The target is a tetratricopeptide repeat protein from Gammaproteobacteria.

Target sequence: MDTIIKQAIELRKEAKYQESRDLLATLLDDEKYAAKAHLHIAWSYDNQGKEQQAIEHYVLSLSGVLSSVERFDALFGLASTYRSLGLYAEALSYFEQTK

Starting antibody Fv, numbered sequentially along each chain: VH: EVQLVESGGGLVQPGGSLRLSCAASGFISDLSLSHWVRQAPGKGLEWIGEIFPPSGLTNVHEKFKDRFTISVDKAKNSAYLQMNSLRAEDTAVYYCTRFFLDLKSLSLAEVWGQGTLVTVSS VL: DIQLTQSPSSLSASVGDRVTITCRASESIYSEKPDALQWYQQKPGKAPKLLIYAASILQSGVPSRFSGSGSGTDFTLTISSLQPEDFATYYCQQLGSGPTFGQGTKLEIK

The predicted pose of the binder on its target:
């Protein structure tokens, strides 16, 4: 499992983003590692500039078991990604999905 | 504006229990973490633990896991610290915090309550 | 747990001085992006106030004379021109292994 995460990180660093995400997806049914896998999937999408998909996975990671630093990383990633979508963030608050 | 108010502190005997409350007012997005931190008189800051309110999942420092429990009541916008088997060394001001994504500024923000004093003494 | 050691434990300075406080971690603070290292200011009788998160990012509303730098094990808080309201105790905090605070640095009027 930690080997899978390490391999996925190396694939992402080599810009093999879909391969990295495919490897991480094998962990999504494991309650112990699913949240961590989502965080790394989010980073993969973020590196590609696919902000909407990155946001989805940051949120999924925060709903599971994470260490304190991983929770900080997920929130930081969300803030950074929403800032990249500045105008869209204003539109999101307007639609009020949290009503 | 987000404000936090702690309550529930006071004098308790060793071995006793207290439940601290942290009530939030103002809007805080669900993208937030609630923390508890304490400070003994004349001493530095000590992290106790955190909870992610939407999921209710906690991280509590190993030092406190067997005696302290963190929980939330989302309907009341409140977090709680349940402290059991209290010792003299637990005498401190207890703070709650919220670390959250501020949707207006799209940046992370953190607010602290004023603190509530817990004194553990015979 | 990662232990944080601040230097100095206390210092005296005058208004207008440039002040540097360091925070050294017992091991590298793991974070893919960025280092989870915060700086706090606390005045007597008050709750701490967040100044900087992620080692170098200023909290909204914090004056630009405050800055943070560093990575891995060595971090620095700098106040470029000390103001009367900056006399306080400063703490660093890491969120890595077993979140911890440094022991604090008390900044006093000379």
């Amino acid at each position: 499992m930690d080997t899978i995460i390490k391999q996925a990180i190396e694939l992402r660093k080599e810009a093999k983003y879909q391969e990295s995400r495919d490897l991480l997806a094998t962990l999504l049914d494991d309650e112990k590692y699913a949240a961590k896998a989502h965080l790394h999937i989010a980073w993969s999408y973020d590196n590609q500039g696919k902000e909407q998909q990155a946001i989805e996975h940051y949120v999924l990671s925060l709903s599971g078991v994470l260490s304190s630093v991983e929770r900080f990383d997920a929130l930081f990633g969300l803030a950074s990604t929403y800032r990249s979508l500045g105008l869209y963030a204003e539109a999101l608050s307007y639609f009020e999905q949290t009503k | 504006e987000v404000q936090l108010v702690e309550s529930g502190g006071g004098l308790v005997q060793p071995g006793g229990s207290l439940r601290l409350s942290c009530a939030a007012s103002g809007f805080i997005s669900d993208l937030s973490l609630s923390h508890w931190v304490r400070q003994a008189p004349g001493k530095g800051l000590e992290w106790i633990g955190e909870i992610f309110p939407p999921s209710g999942l906690t991280n509590v420092h190993e030092k406190f896991k067997d005696r302290f429990t963190i929980s939330v009541d989302k309907a009341k916008n409140s977090a709680y610290l349940q402290m059991n088997s209290l010792r003299a060394e637990d005498t401190a001001v207890y703070y709650c915090t919220r670390f959250f994504l501020d949707l207006k500024s799209l940046s992370l923000a953190e607010v602290w309550g004023q603190g509530t004093l817990v004194t553990v003494s015979s | 747990d990662i232990q944080l050691t601040q230097s100095p434990s206390s210092l005296s300075a005058s208004v207008g001085d440039r002040v540097t406080i360091t925070c050294r971690a017992s091991e590298s603070i793991y974070s893919e992006k960025p280092d989870a290292l915060q700086w706090y200011q606390q005045k007597p009788g008050k709750a701490p106030k967040l100044l900087i998160y992620a080692a170098s990012i200023l909290q909204s509303g914090v004056p630009s004379r405050f800055s943070g730098s560093g990575s891995g094990t060595d971090f620095t808080l700098t106040i470029s021109s000390l103001q009367p309201e900056d006399f306080a105790t400063y703490y660093c905090q890491q969120l890595g292994s077993g979140p911890t605070f440094g022991q604090g640095t008390k900044l006093e009027i000379k």

All structures and binding effects here are computed predictions, with no experimental measurement behind them.

What follows from heavy L to V at position 33 (CDR-H1) and light E to L at position 32 (CDR-L1)? Computed binding goes down sharply. The shorter valine keeps target R71 but no longer reaches L75. Light L32 still rests against target W43, yet an uncharged side chain cannot replace glutamate's salt bridge to target R12. Either loss could contribute.

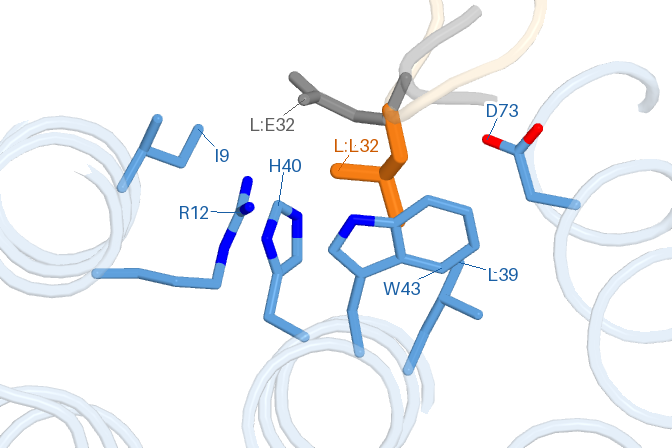
Light E to L at position 32 near target R12 and W43, with the old side chain gray, the new one orange and target residues blue. Each close-up shows one of several predicted models, with close polar atoms joined by dashes; a bond that most other predictions lack is treated as absent in the text.

How does a mutant fare with heavy L to Y at position 108 (CDR-H3) and light E to R at position 32? It comes out far behind in the prediction. The binder shifts, and the bulkier tyrosine meets target F72 and F76 where leucine fitted against L75, F76 and A79. Light R32 trades the salt bridge with target R12 for one with D73, which apparently does not make up for the disruption.

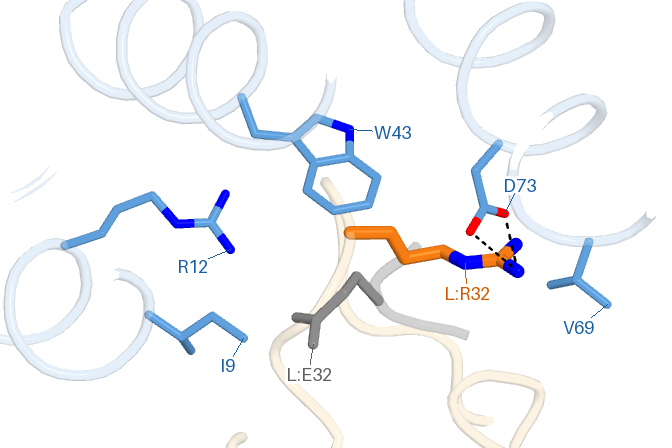
Light E to R at position 32, with target R12, W43 and D73.

What about heavy F to H at position 52 (CDR-H2) with heavy L to Q at position 108? The modelled interface deteriorates severely. No reliable binding arrangement emerges, so the new contacts are unknown. Heavy F52 lay against target L62, and heavy L108 against target L75, F76 and A79, surfaces that plausibly suit polar replacements poorly.

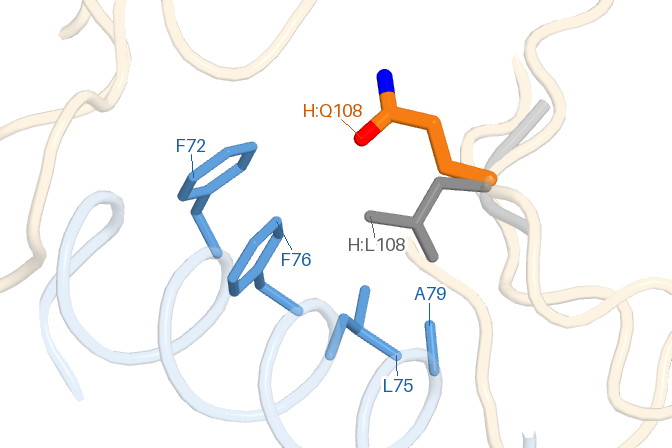
Heavy L to Q at position 108, laid onto the earlier pose beside target F72, L75, F76 and A79.

Where do heavy L to Q at position 31 (CDR-H1) and heavy L to V at position 101 (CDR-H3) lead? The pair is predicted to destabilize the complex. Glutamine still touches target L78, but brings a polar group to a hydrophobic partner. Valine keeps target A79 and loses Y82, suggesting that reach matters there. The starting sequence remains the working design.

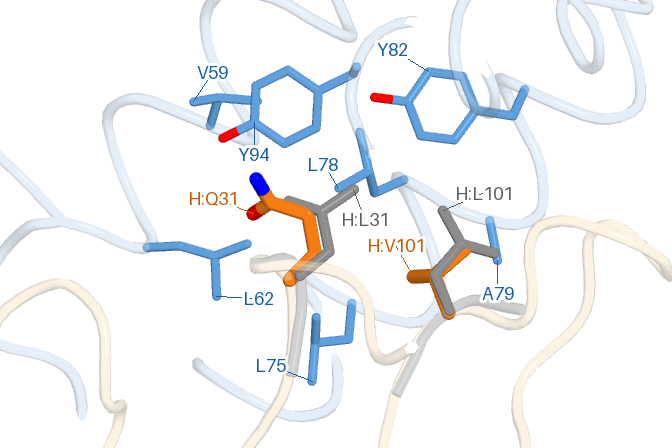
Heavy L to Q at position 31 and L to V at position 101, with target L78, A79 and Y82.

What happens with heavy L to I at position 33 and heavy L to N at position 57 (CDR-H2)? Computed binding goes up, and this mutant becomes the working design. Isoleucine preserves the contacts with target R71 and L75. Where leucine lay against target G64 and V65, asparagine hydrogen-bonds to the backbone of S63 and G64. A small amide plausibly suits this exposed backbone, though the two edits' effects cannot be separated.

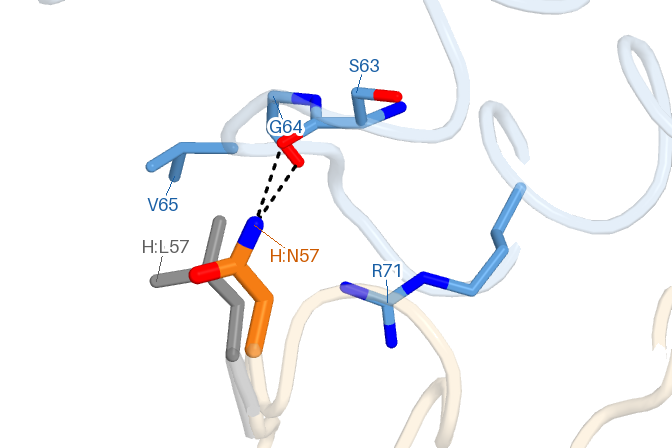
Heavy L to N at position 57, with target S63, G64, V65 and R71.

How do heavy N to Y at position 59 (CDR-H2) and heavy L to E at position 106 (CDR-H3) compare with that? They fall well behind in the prediction. Tyrosine gives up asparagine's hydrogen bond to the target L66 backbone and only grazes S68. Glutamate makes a backbone hydrogen bond to target R83 but no salt bridge, and leucine's packing against Y82 and R83 disappears.

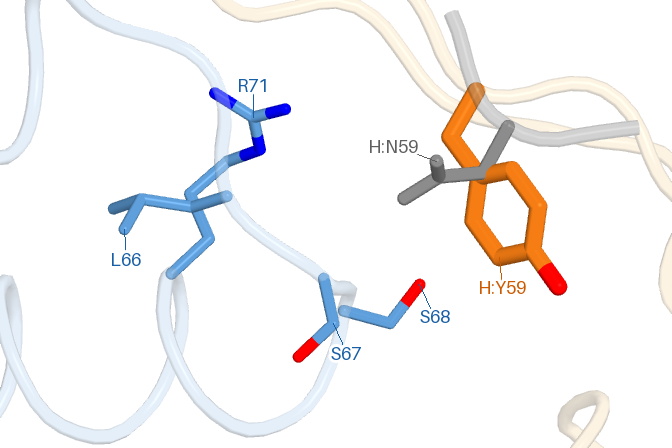
Heavy N to Y at position 59, with target L66, S67, S68 and R71.

What comes of heavy F to Y at position 52 and heavy N to Q at position 57? The modelled interface deteriorates. Tyrosine moves from target L62 to S68 and V69, while glutamine bonds to the S68 backbone instead of S63 and G64. Heavy E50 also loses its salt bridge to target R71. These small chemical changes seem to displace the loop.

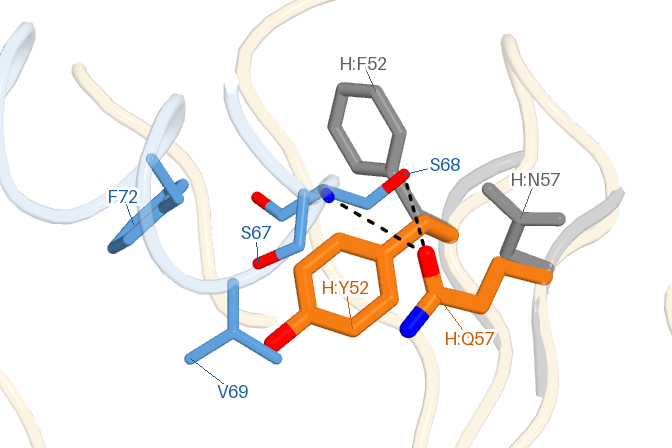
Heavy N to Q at position 57 and F to Y at position 52 near target S68 and V69, with the old binder laid onto the new pose.

How does the complex respond to light E to M at position 32 and light L to I at position 95 (CDR-L3)? Computed binding goes down. Methionine retains target W43 but, like leucine and arginine before it, forfeits the R12 salt bridge. Isoleucine keeps target F72 and adds S68, while the backbone hydrogen bond to V69 is lost.

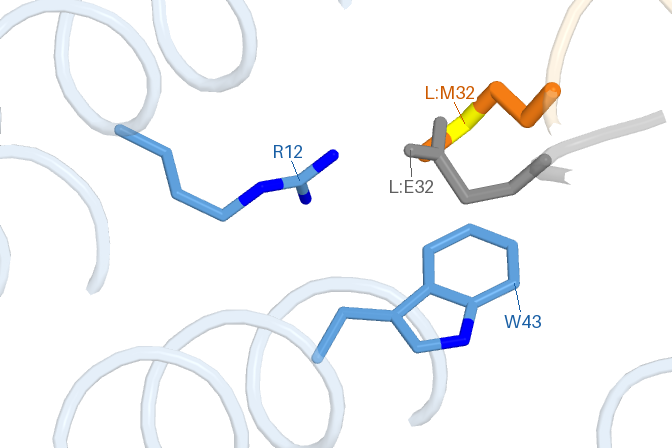
Light E to M at position 32, with target R12 and W43.

And heavy L to G at position 31 with light Y to M at position 30 (CDR-L1)? These are predicted to destabilize the complex greatly. Glycine has no side chain to cover target L78, and heavy F52 and N57 lose their hold on target L62, S63 and G64. Light position 30 only brushes target V69 with either residue, so glycine is the likelier cause.

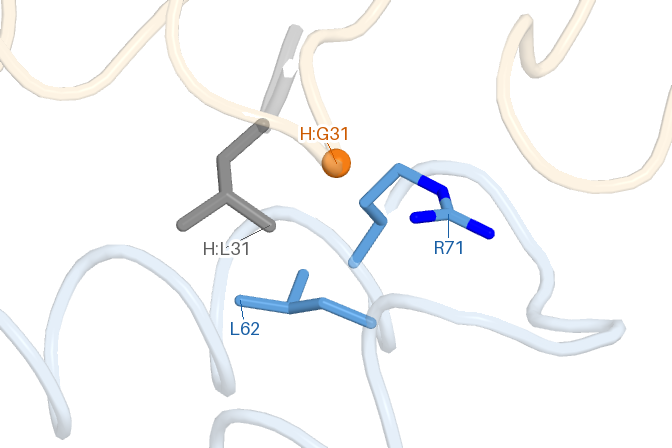
Heavy L to G at position 31 near target L62 and R71, with the old binder laid onto the new pose.

What is the effect of heavy N to H at position 57 and heavy F to Y at position 99 (CDR-H3)? The mutant ends up far behind in the prediction. Histidine finds no lasting contact in place of asparagine's bonds to target S63 and G64. Phenylalanine sat against target F72 and L75, whereas tyrosine scarcely reaches F72, perhaps because its hydroxyl fits this hydrophobic spot badly.

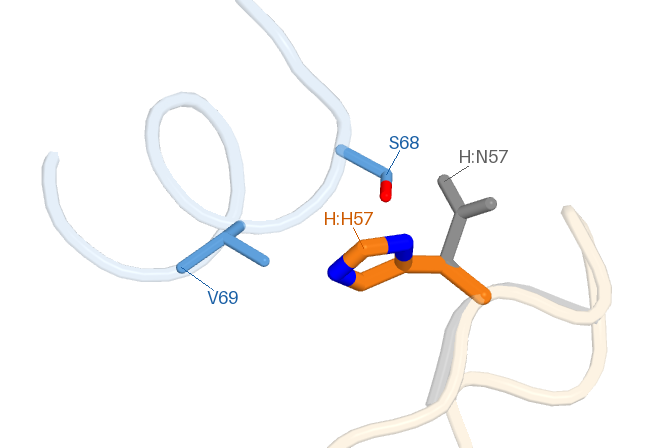
Heavy N to H at position 57 near target S68 and V69, with the old binder laid onto the new pose.

How do light Y to F at position 53 (framework) and light L to M at position 95 turn out? Computed binding drops steeply. Light F53 lacks the tyrosine's contacts with target F72 and F76, although why removing a hydroxyl would do this is unclear. Methionine keeps the backbone bond to target V69 but leaves F72. Both positions thus let go of the target's aromatic patch.

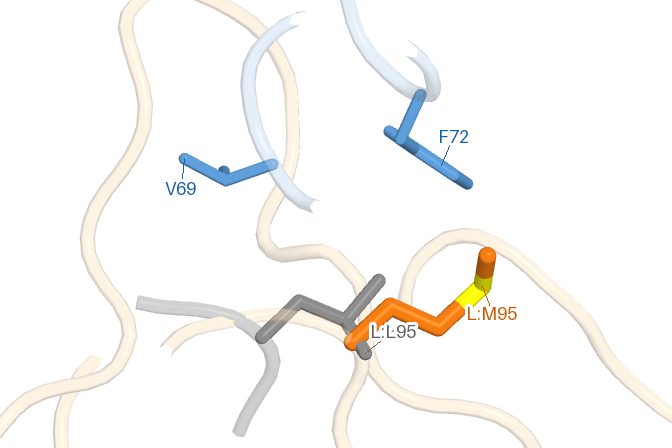
Light L to M at position 95, with target V69 and F72.

What results from heavy N to L at position 59 and heavy K to T at position 104 (CDR-H3)? The modelled interface improves, making this the working design. Leucine exchanges the hydrogen bond to the target L66 backbone for packing against S67, S68 and R71, a fit the larger tyrosine never achieved. Heavy position 104 has no persistent contact before or after, so leucine probably matters more.

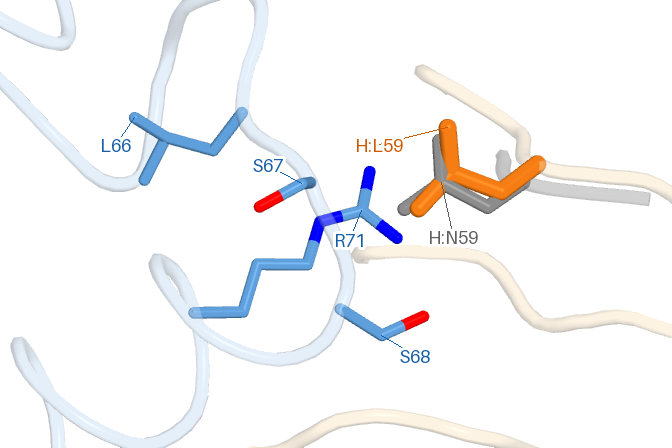
Heavy N to L at position 59, with target L66, S67, S68 and R71.

What do heavy E to T at position 50 (CDR-H2) and light Y to N at position 30 do? They are predicted to destabilize the complex severely. The mutant has no dependable modelled placement. Glutamate supplied a hydrogen bond to target S68 and a salt bridge to R71, and short, neutral threonine cannot supply that charge. Light Y30 only skimmed target V69, which points toward the heavy edit without proving it responsible.

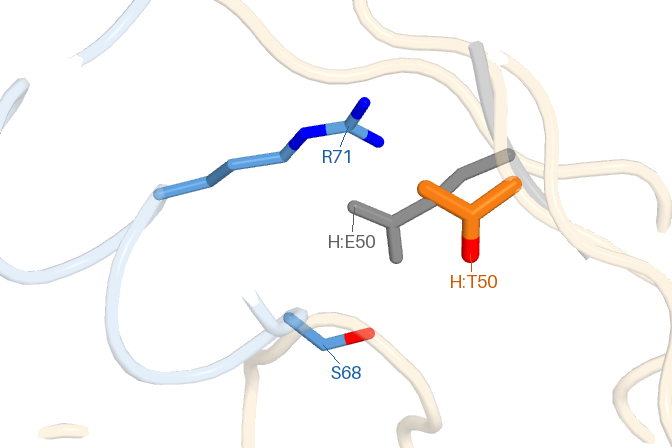
Heavy E to T at position 50, laid onto the earlier pose beside target S68 and R71.

Where does a mutant land with heavy L to H at position 31 and heavy F to L at position 52? It lands far behind in the prediction. Histidine moves from target L78 to L62. Leucine loses the phenyl ring's contacts with target L62 and S63 and hardly meets L66, suggesting that hydrophobicity alone is insufficient here.

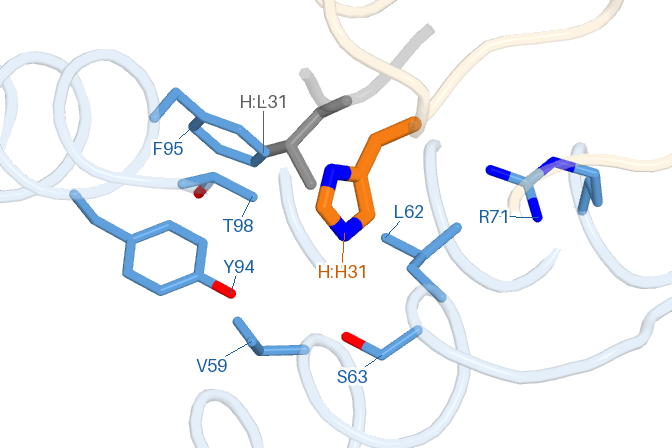
Heavy L to H at position 31, with target V59, L62, S63 and R71.

What changes with light K to G at position 33 (CDR-L1) and light I to V at position 57 (CDR-L2)? This mutant comes out ahead in the prediction and becomes the working design. Lysine had no stable contact, and glycine just grazes target W43 and D73. Valine loosens isoleucine's contact with target F76. These contacts do not explain the gain, though glycine may let neighboring light E32 settle, as it now also touches target I9.

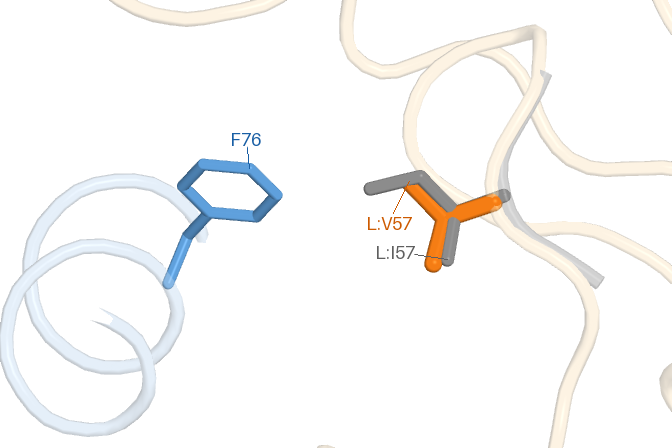
Light I to V at position 57, with target F76.

That mutant is the best overall, far ahead of the start in predicted binding and with a confidently modelled interface. It carries heavy I33, N57, L59 and T104 and light G33 and V57.

Final sequence: VH: EVQLVESGGGLVQPGGSLRLSCAASGFISDLSISHWVRQAPGKGLEWIGEIFPPSGNTLVHEKFKDRFTISVDKAKNSAYLQMNSLRAEDTAVYYCTRFFLDLTSLSLAEVWGQGTLVTVSS VL: DIQLTQSPSSLSASVGDRVTITCRASESIYSEGPDALQWYQQKPGKAPKLLIYAASVLQSGVPSRFSGSGSGTDFTLTISSLQPEDFATYYCQQLGSGPTFGQGTKLEIK

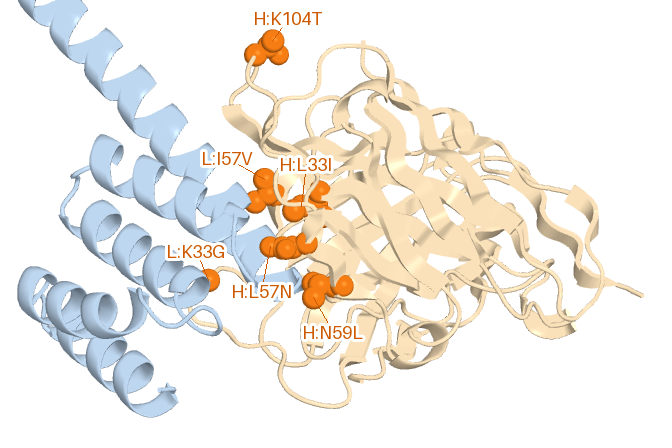
The final complex, with the target pale blue, the binder pale orange and side chains that differ from the start as orange spheres.

The predictions favor well-fitted hydrophobic cover for the target helix running from F72 to Y82. Heavy L31, F99, L101 and L108 provide it, with heavy L106 reaching target Y82 and R83, and light Y53 and L95 meeting the aromatic patch. Around target L62 to R71, they favor a phenyl ring at heavy 52, a short amide at heavy 57 for backbone hydrogen bonds, and leucine at heavy 59. Acidic side chains suit the target's basic residues: heavy E50 pairs with target R71, and light E32 with target R12 and K13.

Because edits came in pairs, individual contributions remain inferences. The predictions nevertheless argue against removing either glutamate, putting polar groups on the hydrophobic contacts, shortening heavy 31 or 101, enlarging heavy 57, or assuming that phenylalanine and tyrosine are interchangeable.